Scientist: The target is a TlpA family protein disulfide reductase from Alkalicoccus, possibly just one domain, and the binder is a nanobody.

Target sequence: MSMPAFELYDIEEKRKYSSEEFQGKPLIITFWVSWCPDCNRDLEAKKVFYEAMDSDRLNMVMIHVPGRESEKGAGLKHYRDNNFPFLSLQDNGQKTYDAYQCMTLPTTVVVDKNGGVEAKFHDKASIQDMMPAVARVMM

Starting nanobody: EVKLVESGGGLVQPGGSLRLSCAASGSAFRFLTMGWYRQTPGKQRDLVADITIGGTTNYGDSVKGRFTISRDNTKNTVYLQMNSLKPEDTAVYYCYGFDFRLNTYWGQGTQVTVSS

Folding the sequences together gives this model.
Amino acid sequence: MSMPAFELYDIEEKRKYSSEEFQGKPLIITFWVSWCPDCNRDLEAKKVFYEAMDSDRLNMVMIHVPGRESEKGAGLKHYRDNNFPFLSLQDNGQKTYDAYQCMTLPTTVVVDKNGGVEAKFHDKASIQDMMPAVARVMM
Amino acid sequence: EVKLVESGGGLVQPGGSLRLSCAASGSAFRFLTMGWYRQTPGKQRDLVADITIGGTTNYGDSVKGRFTISRDNTKNTVYLQMNSLKPEDTAVYYCYGFDFRLNTYWGQGTQVTVSS
């Protein structure tokens, strides 16, 4: 299954990014909102993982889902307050979230270098649960 | 540095069983995702099975229900129990380990041949 395409601004609205810009390397996408404790736990584990790995070999990106937020501006504030080392894009409402057929927050999607979806993980999966999928896309 | 050494391969009749072992050197074993790939001549390596640090397993479709992966952290060893073997299971079986730094470690491989 190929990853659904997107063209989204970053959460600070500085630049627009195309899904095609991430091809050529494996990619981990995390869909998130500011009020979600599971999102915060998941993203903190991913921050630790990201800081330990060689970022030249694997892309990690967040996609903020404003259509699931309860307060305007909460996503941007949360992103800034937490100093995440990876980029967050801003969904159009929840259109990209829906296109990826996400059922939970967070949802993690592991994508191979050719844009093929290797796996999707629900909100209760740990980073350790995701590592076999990461290994497969790195091989 | 991690070194992986496979053992337990050999010749077996169809319907038979084998157990592969992969022993890891070094202290990092319990922090690795571990697994097995196999390769037949002229083909890409196929996933056989993998196992997380916490023991969650995953299997390739062609071996599901016949093969069982397990790990023993006290012996720094991962196992592949192969039952109901078929001629199409003939391959070189490679053990692998994968860490959070994105390093992949491979063994040298062990030959499994299923033939009358």

Where do they meet?

Colleague: On a mostly helical patch, including target Phe49, Arg57 and much of Gln128 to Met139. The structures are modeled, so every effect on binding is a prediction too. Numbering runs sequentially along each chain, without an antibody scheme.

Scientist: The first step swaps two residues in the binder's CDR3 loop, Phe98Tyr and Phe100Trp. Phe98 rests against target Val134, Ala135 and Met138, and Phe100 against Phe49 and Met131. What happens to affinity?

Colleague: Predicted affinity falls sharply, and no reliable pose emerges. A hydroxyl or a larger ring may fit this greasy surface poorly, but neither swap is isolated.

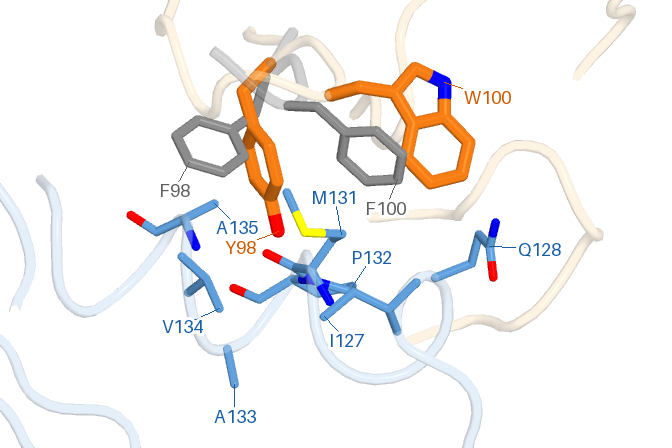
Phe98Tyr and Phe100Trp overlaid on the earlier pose near target Met131, Val134 and Ala135, with old side chains gray, new ones orange and target residues blue. Each close-up shows one of several predicted models, with close polar atoms joined by dashes; only those that persist from model to model count as bonds in the text.

Scientist: I can only afford improvements. Does Tyr96Asp qualify? That CDR3 tyrosine leans on target Met139.

Colleague: It doesn't; predicted binding drops steeply, with no convincing pose. A small, charged aspartate probably cannot replace an aromatic ring against methionine.

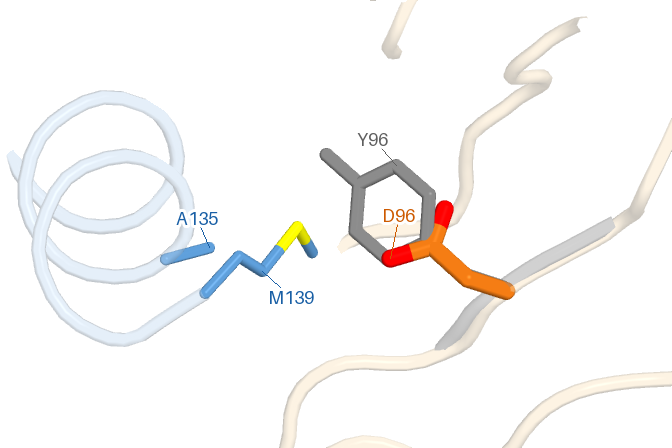
Tyr96Asp overlaid on the earlier pose beside target Ala135 and Met139.

Scientist: Take Thr33Leu in CDR1, Thr56His in CDR2, Tyr96Leu and Arg101Trp. Thr33 contacts target Pro132 and Tyr96 Met139, while Thr56 grazes Asp129 and Arg101 grazes Ala52, Met53, Asp54 and Arg57. Better or worse than the running best?

Colleague: Far worse, by prediction, and the binder finds no dependable placement. Crowding or the lost tyrosine ring could each contribute.

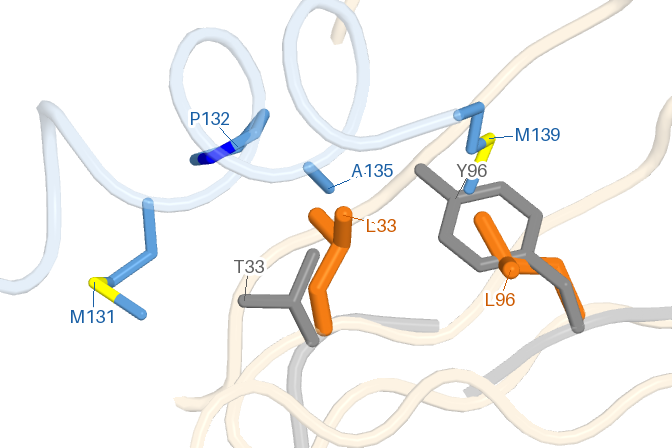
Thr33Leu and Tyr96Leu overlaid on the earlier pose near target Pro132 and Met139.

Scientist: If we introduce Arg101Pro alone, given those faint contacts, should we expect improvement?

Colleague: No, expect a large decline, with the pose uncertain. Such light contacts hardly explain it; proline's constrained backbone may distort CDR3.

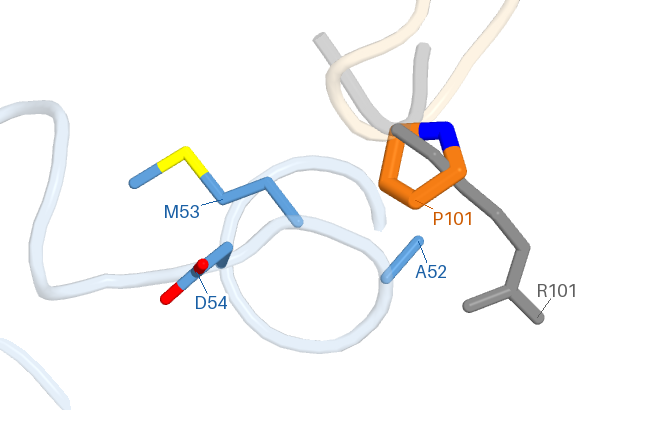
Arg101Pro overlaid on the earlier pose beside target Ala52, Met53 and Asp54.

Scientist: Asn58 in CDR2 just brushes target Arg136. Is Asn58Trp predicted to be an improvement?

Colleague: No, a big step backward. Tryptophan also only brushes that arginine, which binder Leu47 now contacts. The contacts don't explain the loss.

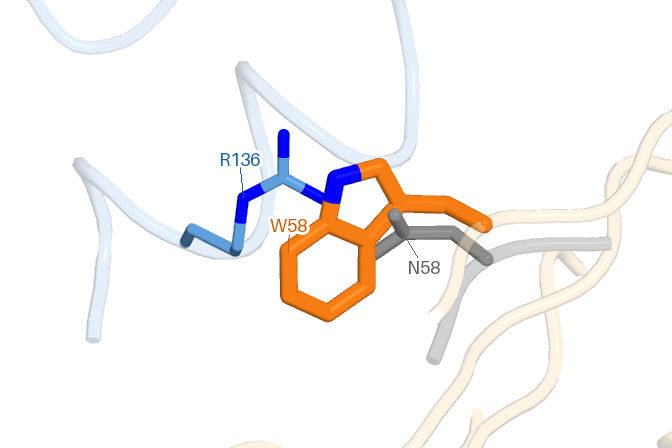
Asn58Trp beside target Arg136.

Scientist: What happens with Thr56Leu, Phe98Leu, Asp99Ser and Phe100Ser? Thr56 skims target Asp129, Asp99 has no steady partner, and the phenylalanines cover the patch around Phe49, Met131 and Val134.

Colleague: Predicted affinity plunges, and no trustworthy pose remains. Removing both rings plausibly strips away hydrophobic contact, though the other swaps may matter.

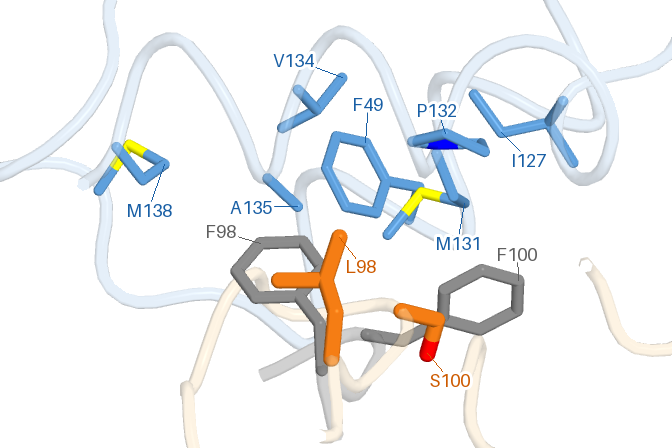
Phe98Leu and Phe100Ser overlaid on the earlier pose near target Phe49, Met131 and Val134.

Scientist: Would Thr33Ala with Thr104Ile earn a place in my budget? Thr33 sits against target Pro132, and Thr104 in CDR3 scarcely reaches Met139.

Colleague: It would; predicted binding goes up, making this the running best. Ala33 meets target Met131 and Pro132, and Ile104 settles against Met139. Binder Leu47 gains target Arg136, and Tyr96 gains Ala135. Alanine may allow a closer approach while isoleucine suits the methionine, but the credit can't be divided.

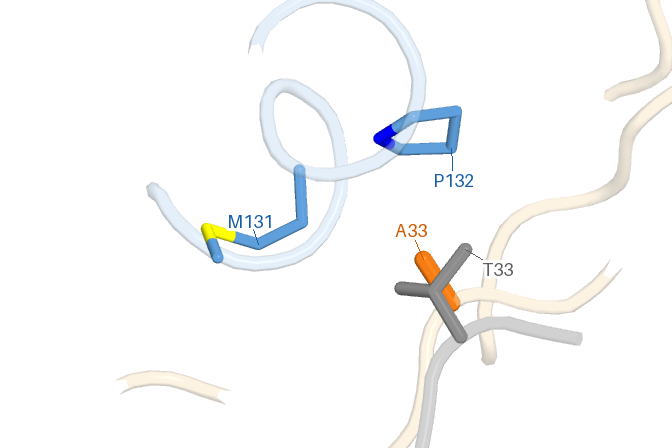
Thr33Ala beside target Met131 and Pro132.

Scientist: Now Tyr96Arg, Arg101Lys, Leu102Phe and Ile104Leu, all in CDR3. Tyr96 and Ile104 share target Met139, Tyr96 also meets Ala135, and Arg101 remains peripheral. Leu102 nestles among target Phe49, Met53, Arg57, Leu58 and Met138, its backbone hydrogen-bonding to Arg57. Better or worse?

Colleague: Much worse in the prediction, without a credible pose. Putting charge at position 96 is one suspect, as with aspartate earlier.

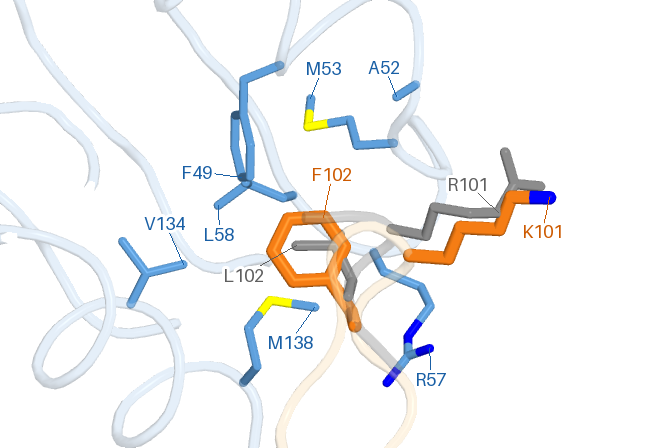
Leu102Phe and Arg101Lys near target Phe49, Met53, Arg57 and Leu58.

Scientist: Should we expect improvement from Phe100Trp with Leu102Phe? Leu102 occupies that pocket, and Phe100 currently touches target Phe49, Ile127, Gln128 and Met131.

Colleague: No, expect a steep decline. Trp100 trades those partners for target Ala52. Phe102 keeps the backbone bond and most pocket contacts, adding Val134. Binder Leu32 gains target Met131, while Tyr96 loses Ala135. Together the larger rings may force the loop to shift.

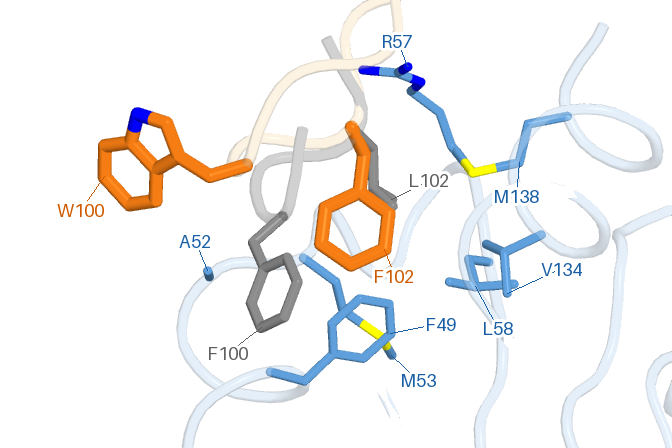
Leu102Phe and Phe100Trp near target Phe49, Ala52, Met53 and Val134.

Scientist: Is Tyr96Arg, Phe98Leu, Phe100Ile and Leu102Phe a predicted improvement? These positions line the target's hydrophobic surface from Phe49 and Met131 across to Met139.

Colleague: No, a major setback, with no clear placement. Losing the existing aromatic rings probably disrupts the fit, though no single swap can be blamed.

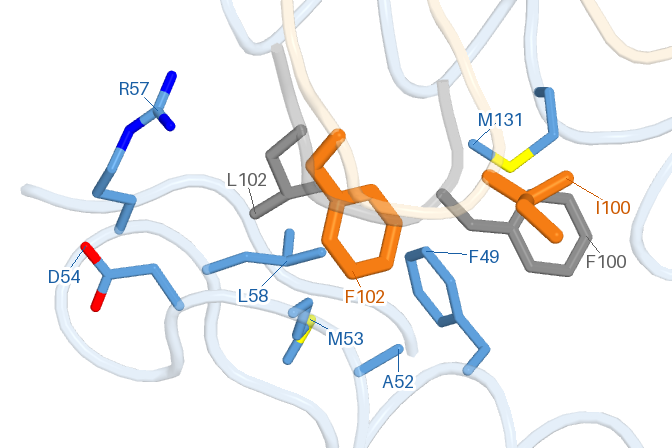
Leu102Phe and Phe100Ile overlaid on the earlier pose near target Phe49, Met53 and Met131.

Scientist: Binder Thr52 in CDR2 lies against target Asp129 and Pro132. What does Thr52Val do to affinity?

Colleague: Predicted affinity rises, and this becomes the running best. Val52 meets target Gln128 and Pro132. Binder Gly54 gains a backbone hydrogen bond to target Gln128, Thr56 bonds to Asp129, and Leu32 reaches Met131, although Ala33, Leu47 and Tyr96 each shed a recent contact. Trading a hydroxyl for a methyl probably suits the proline's nonpolar ring and lets CDR2 resettle.

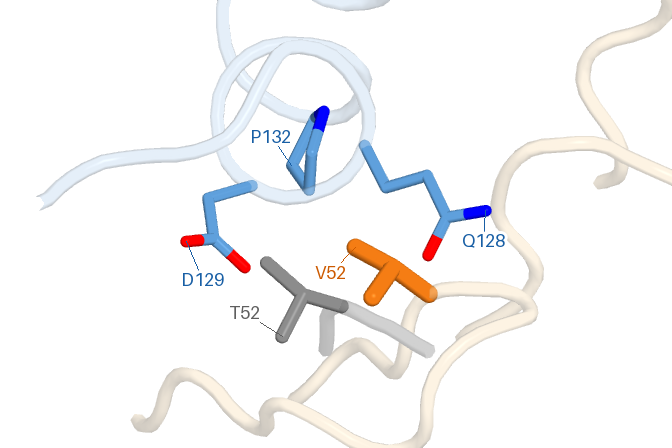
Thr52Val beside target Gln128, Asp129 and Pro132.

Scientist: Does Gly54Asn, Asn58Thr, Phe100Leu and Asn103Asp merit the expense? Gly54 has that bond to target Gln128, Asn58 grazes Pro132, Phe100 now touches target Ala52, and Asn103 hydrogen-bonds to Arg57.

Colleague: It doesn't; predicted binding goes down. Asn54 bonds to target Asp129 instead, Thr58 has no steady partner, Leu100 meets Phe49 and Ala52, and Asp103 forms a salt bridge with Arg57. These contacts don't explain the decline, though exposed salt bridges often barely repay the cost of shedding water.

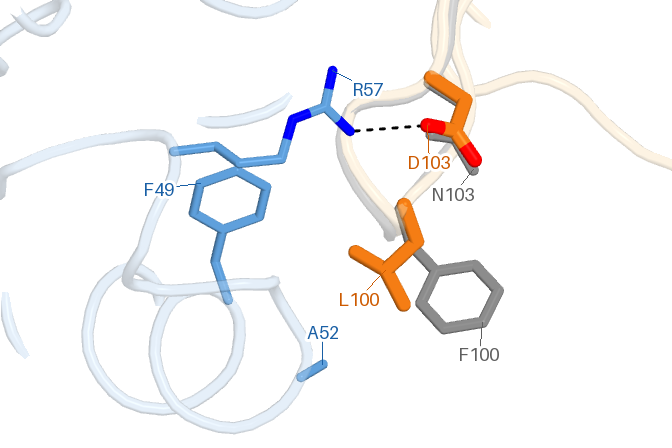
Phe100Leu and Asn103Asp near target Phe49, Ala52 and Arg57.

Scientist: Consider Val52Ala, Gly54Ser, Thr56Ser and Asn58Thr, all in CDR2. Val52 touches target Gln128 and Pro132, Gly54 and Thr56 bond to Gln128 and Asp129 respectively, and Asn58 skims Pro132. Better or worse than the running best?

Colleague: Better, by prediction, so all four carry forward. Binder Ala52 keeps target Pro132, Ser54 touches Gln128 and hydrogen-bonds to Asp129, Ser56 rests against Asp129, and Thr58 meets Arg136. Binder Tyr96 regains target Ala135, while Asn103 loses its Arg57 bond and Ile104 loses Met138. Compact side chains may let CDR2 lie snugly along the helix, but the gain belongs to the set.

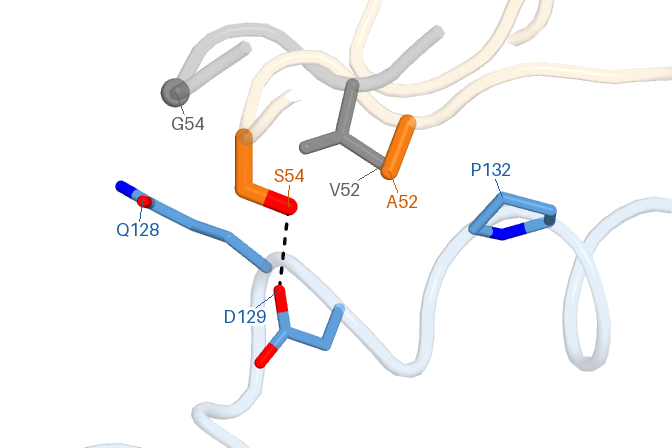
Val52Ala and Gly54Ser beside target Gln128, Asp129 and Pro132.

Scientist: Binder Ala33 contacts target Pro132. Should we expect Ala33Leu to help?

Colleague: No, expect a large decline. Leucine still touches the proline, but binder Asp50 and Ala52 lose it, and Ser54 loses target Gln128. The extra bulk seems to prop CDR2 away, consistent with both earlier results at this position.

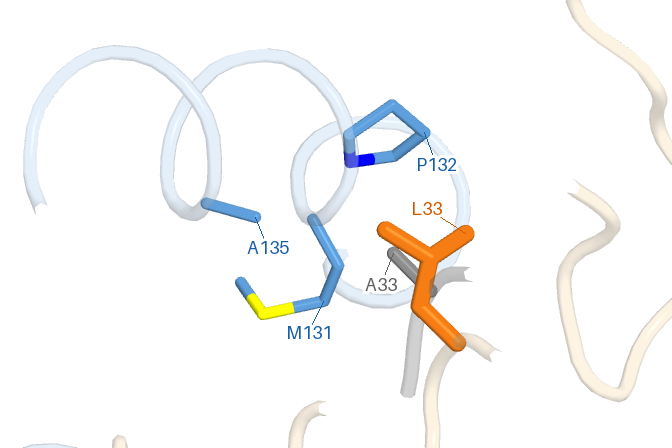
Ala33Leu beside target Met131, Pro132 and Ala135.

Scientist: Next door, Leu32 leans on target Met131. Is Leu32Phe predicted to improve matters?

Colleague: No, it comes out roughly equal, so leucine stays. Phe32 adds target Phe49, while binder Ile104 trades target Ala135 for Met138. There seems to be room for a ring, with little net benefit.

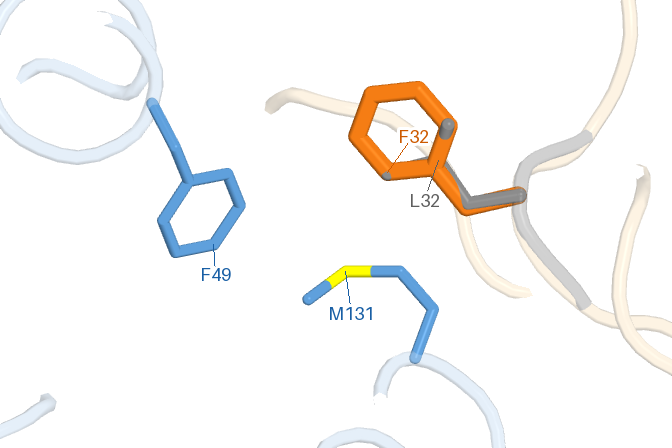
Leu32Phe beside target Phe49 and Met131.

Scientist: What happens with Asp50Gly and Phe98Ser? Asp50 in CDR2 touches target Pro132 and forms a salt bridge with Arg136, and Phe98 covers Val134, Ala135 and Met138.

Colleague: Predicted affinity falls heavily, leaving no reliable pose. A charge pair and a hydrophobic anchor disappear together, and either loss could be responsible.

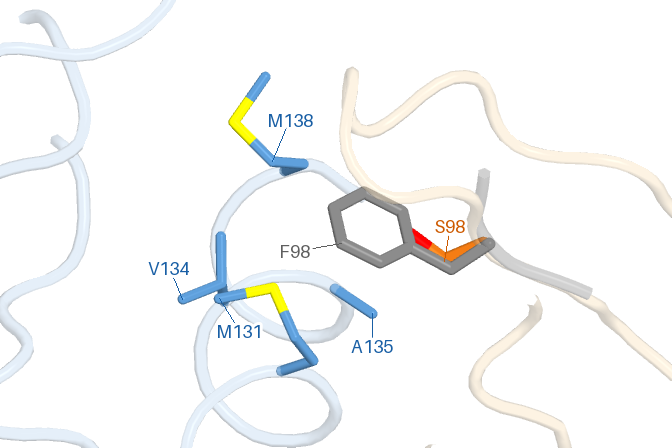
Phe98Ser overlaid on the earlier pose near target Val134, Ala135 and Met138.

Scientist: Is Ser54Arg worth paying for? The serine touches target Gln128 and hydrogen-bonds to Asp129.

Colleague: It isn't; predicted binding is about flat, so serine stays. Arginine only brushes target Ser126, Gln128 and Asp129, forming no salt bridge. Binder Ala33 and Phe98 gain target Met131 and Phe100 gains Phe49, while Leu32, Ser56 and Ile104 each lose a contact. These shifts may cancel.

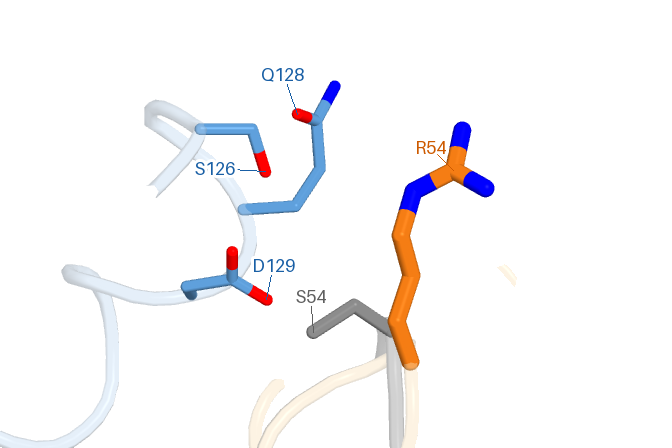
Ser54Arg beside target Ser126, Gln128 and Asp129.

Scientist: Which design is best overall?

Colleague: The one carrying Thr33Ala, Thr52Ala, Gly54Ser, Thr56Ser, Asn58Thr and Thr104Ile. It is predicted to bind far better than the start, with a confidently modeled interface.

Final nanobody: EVKLVESGGGLVQPGGSLRLSCAASGSAFRFLAMGWYRQTPGKQRDLVADIAISGSTTYGDSVKGRFTISRDNTKNTVYLQMNSLKPEDTAVYYCYGFDFRLNIYWGQGTQVTVSS

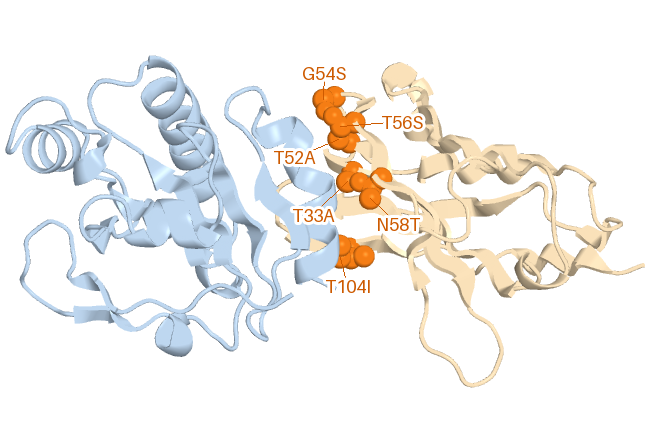
The final complex, with the target pale blue, the binder pale orange and side chains that differ from the start as orange spheres.

Scientist: So what does this target want from a binder?

Colleague: The predictions favor a hydrophobic CDR3 beside a compact CDR2. Binder Leu102 fills the pocket by target Phe49, Met53, Leu58 and Met138, with its backbone bonded to Arg57. Phe98 covers target Val134, Ala135 and Met138, while Tyr96, Ile104 and framework residues Tyr37 and Trp106 surround Met139. They favor keeping Phe100 too, despite its shifting contacts, though positions 98, 100 and 102 never change alone.

Against target Pro132, the preference is for small nonpolar residues at binder positions 33 and 52. Serines at 54 and 56 suit target Asp129, and binder Asp50 pairs with target Arg136, flanked by Leu47 and Thr58. The predictions argue against bulk at binder positions 33 and 58, charge at 96, proline at 101, and wholesale replacement of the CDR3 rings.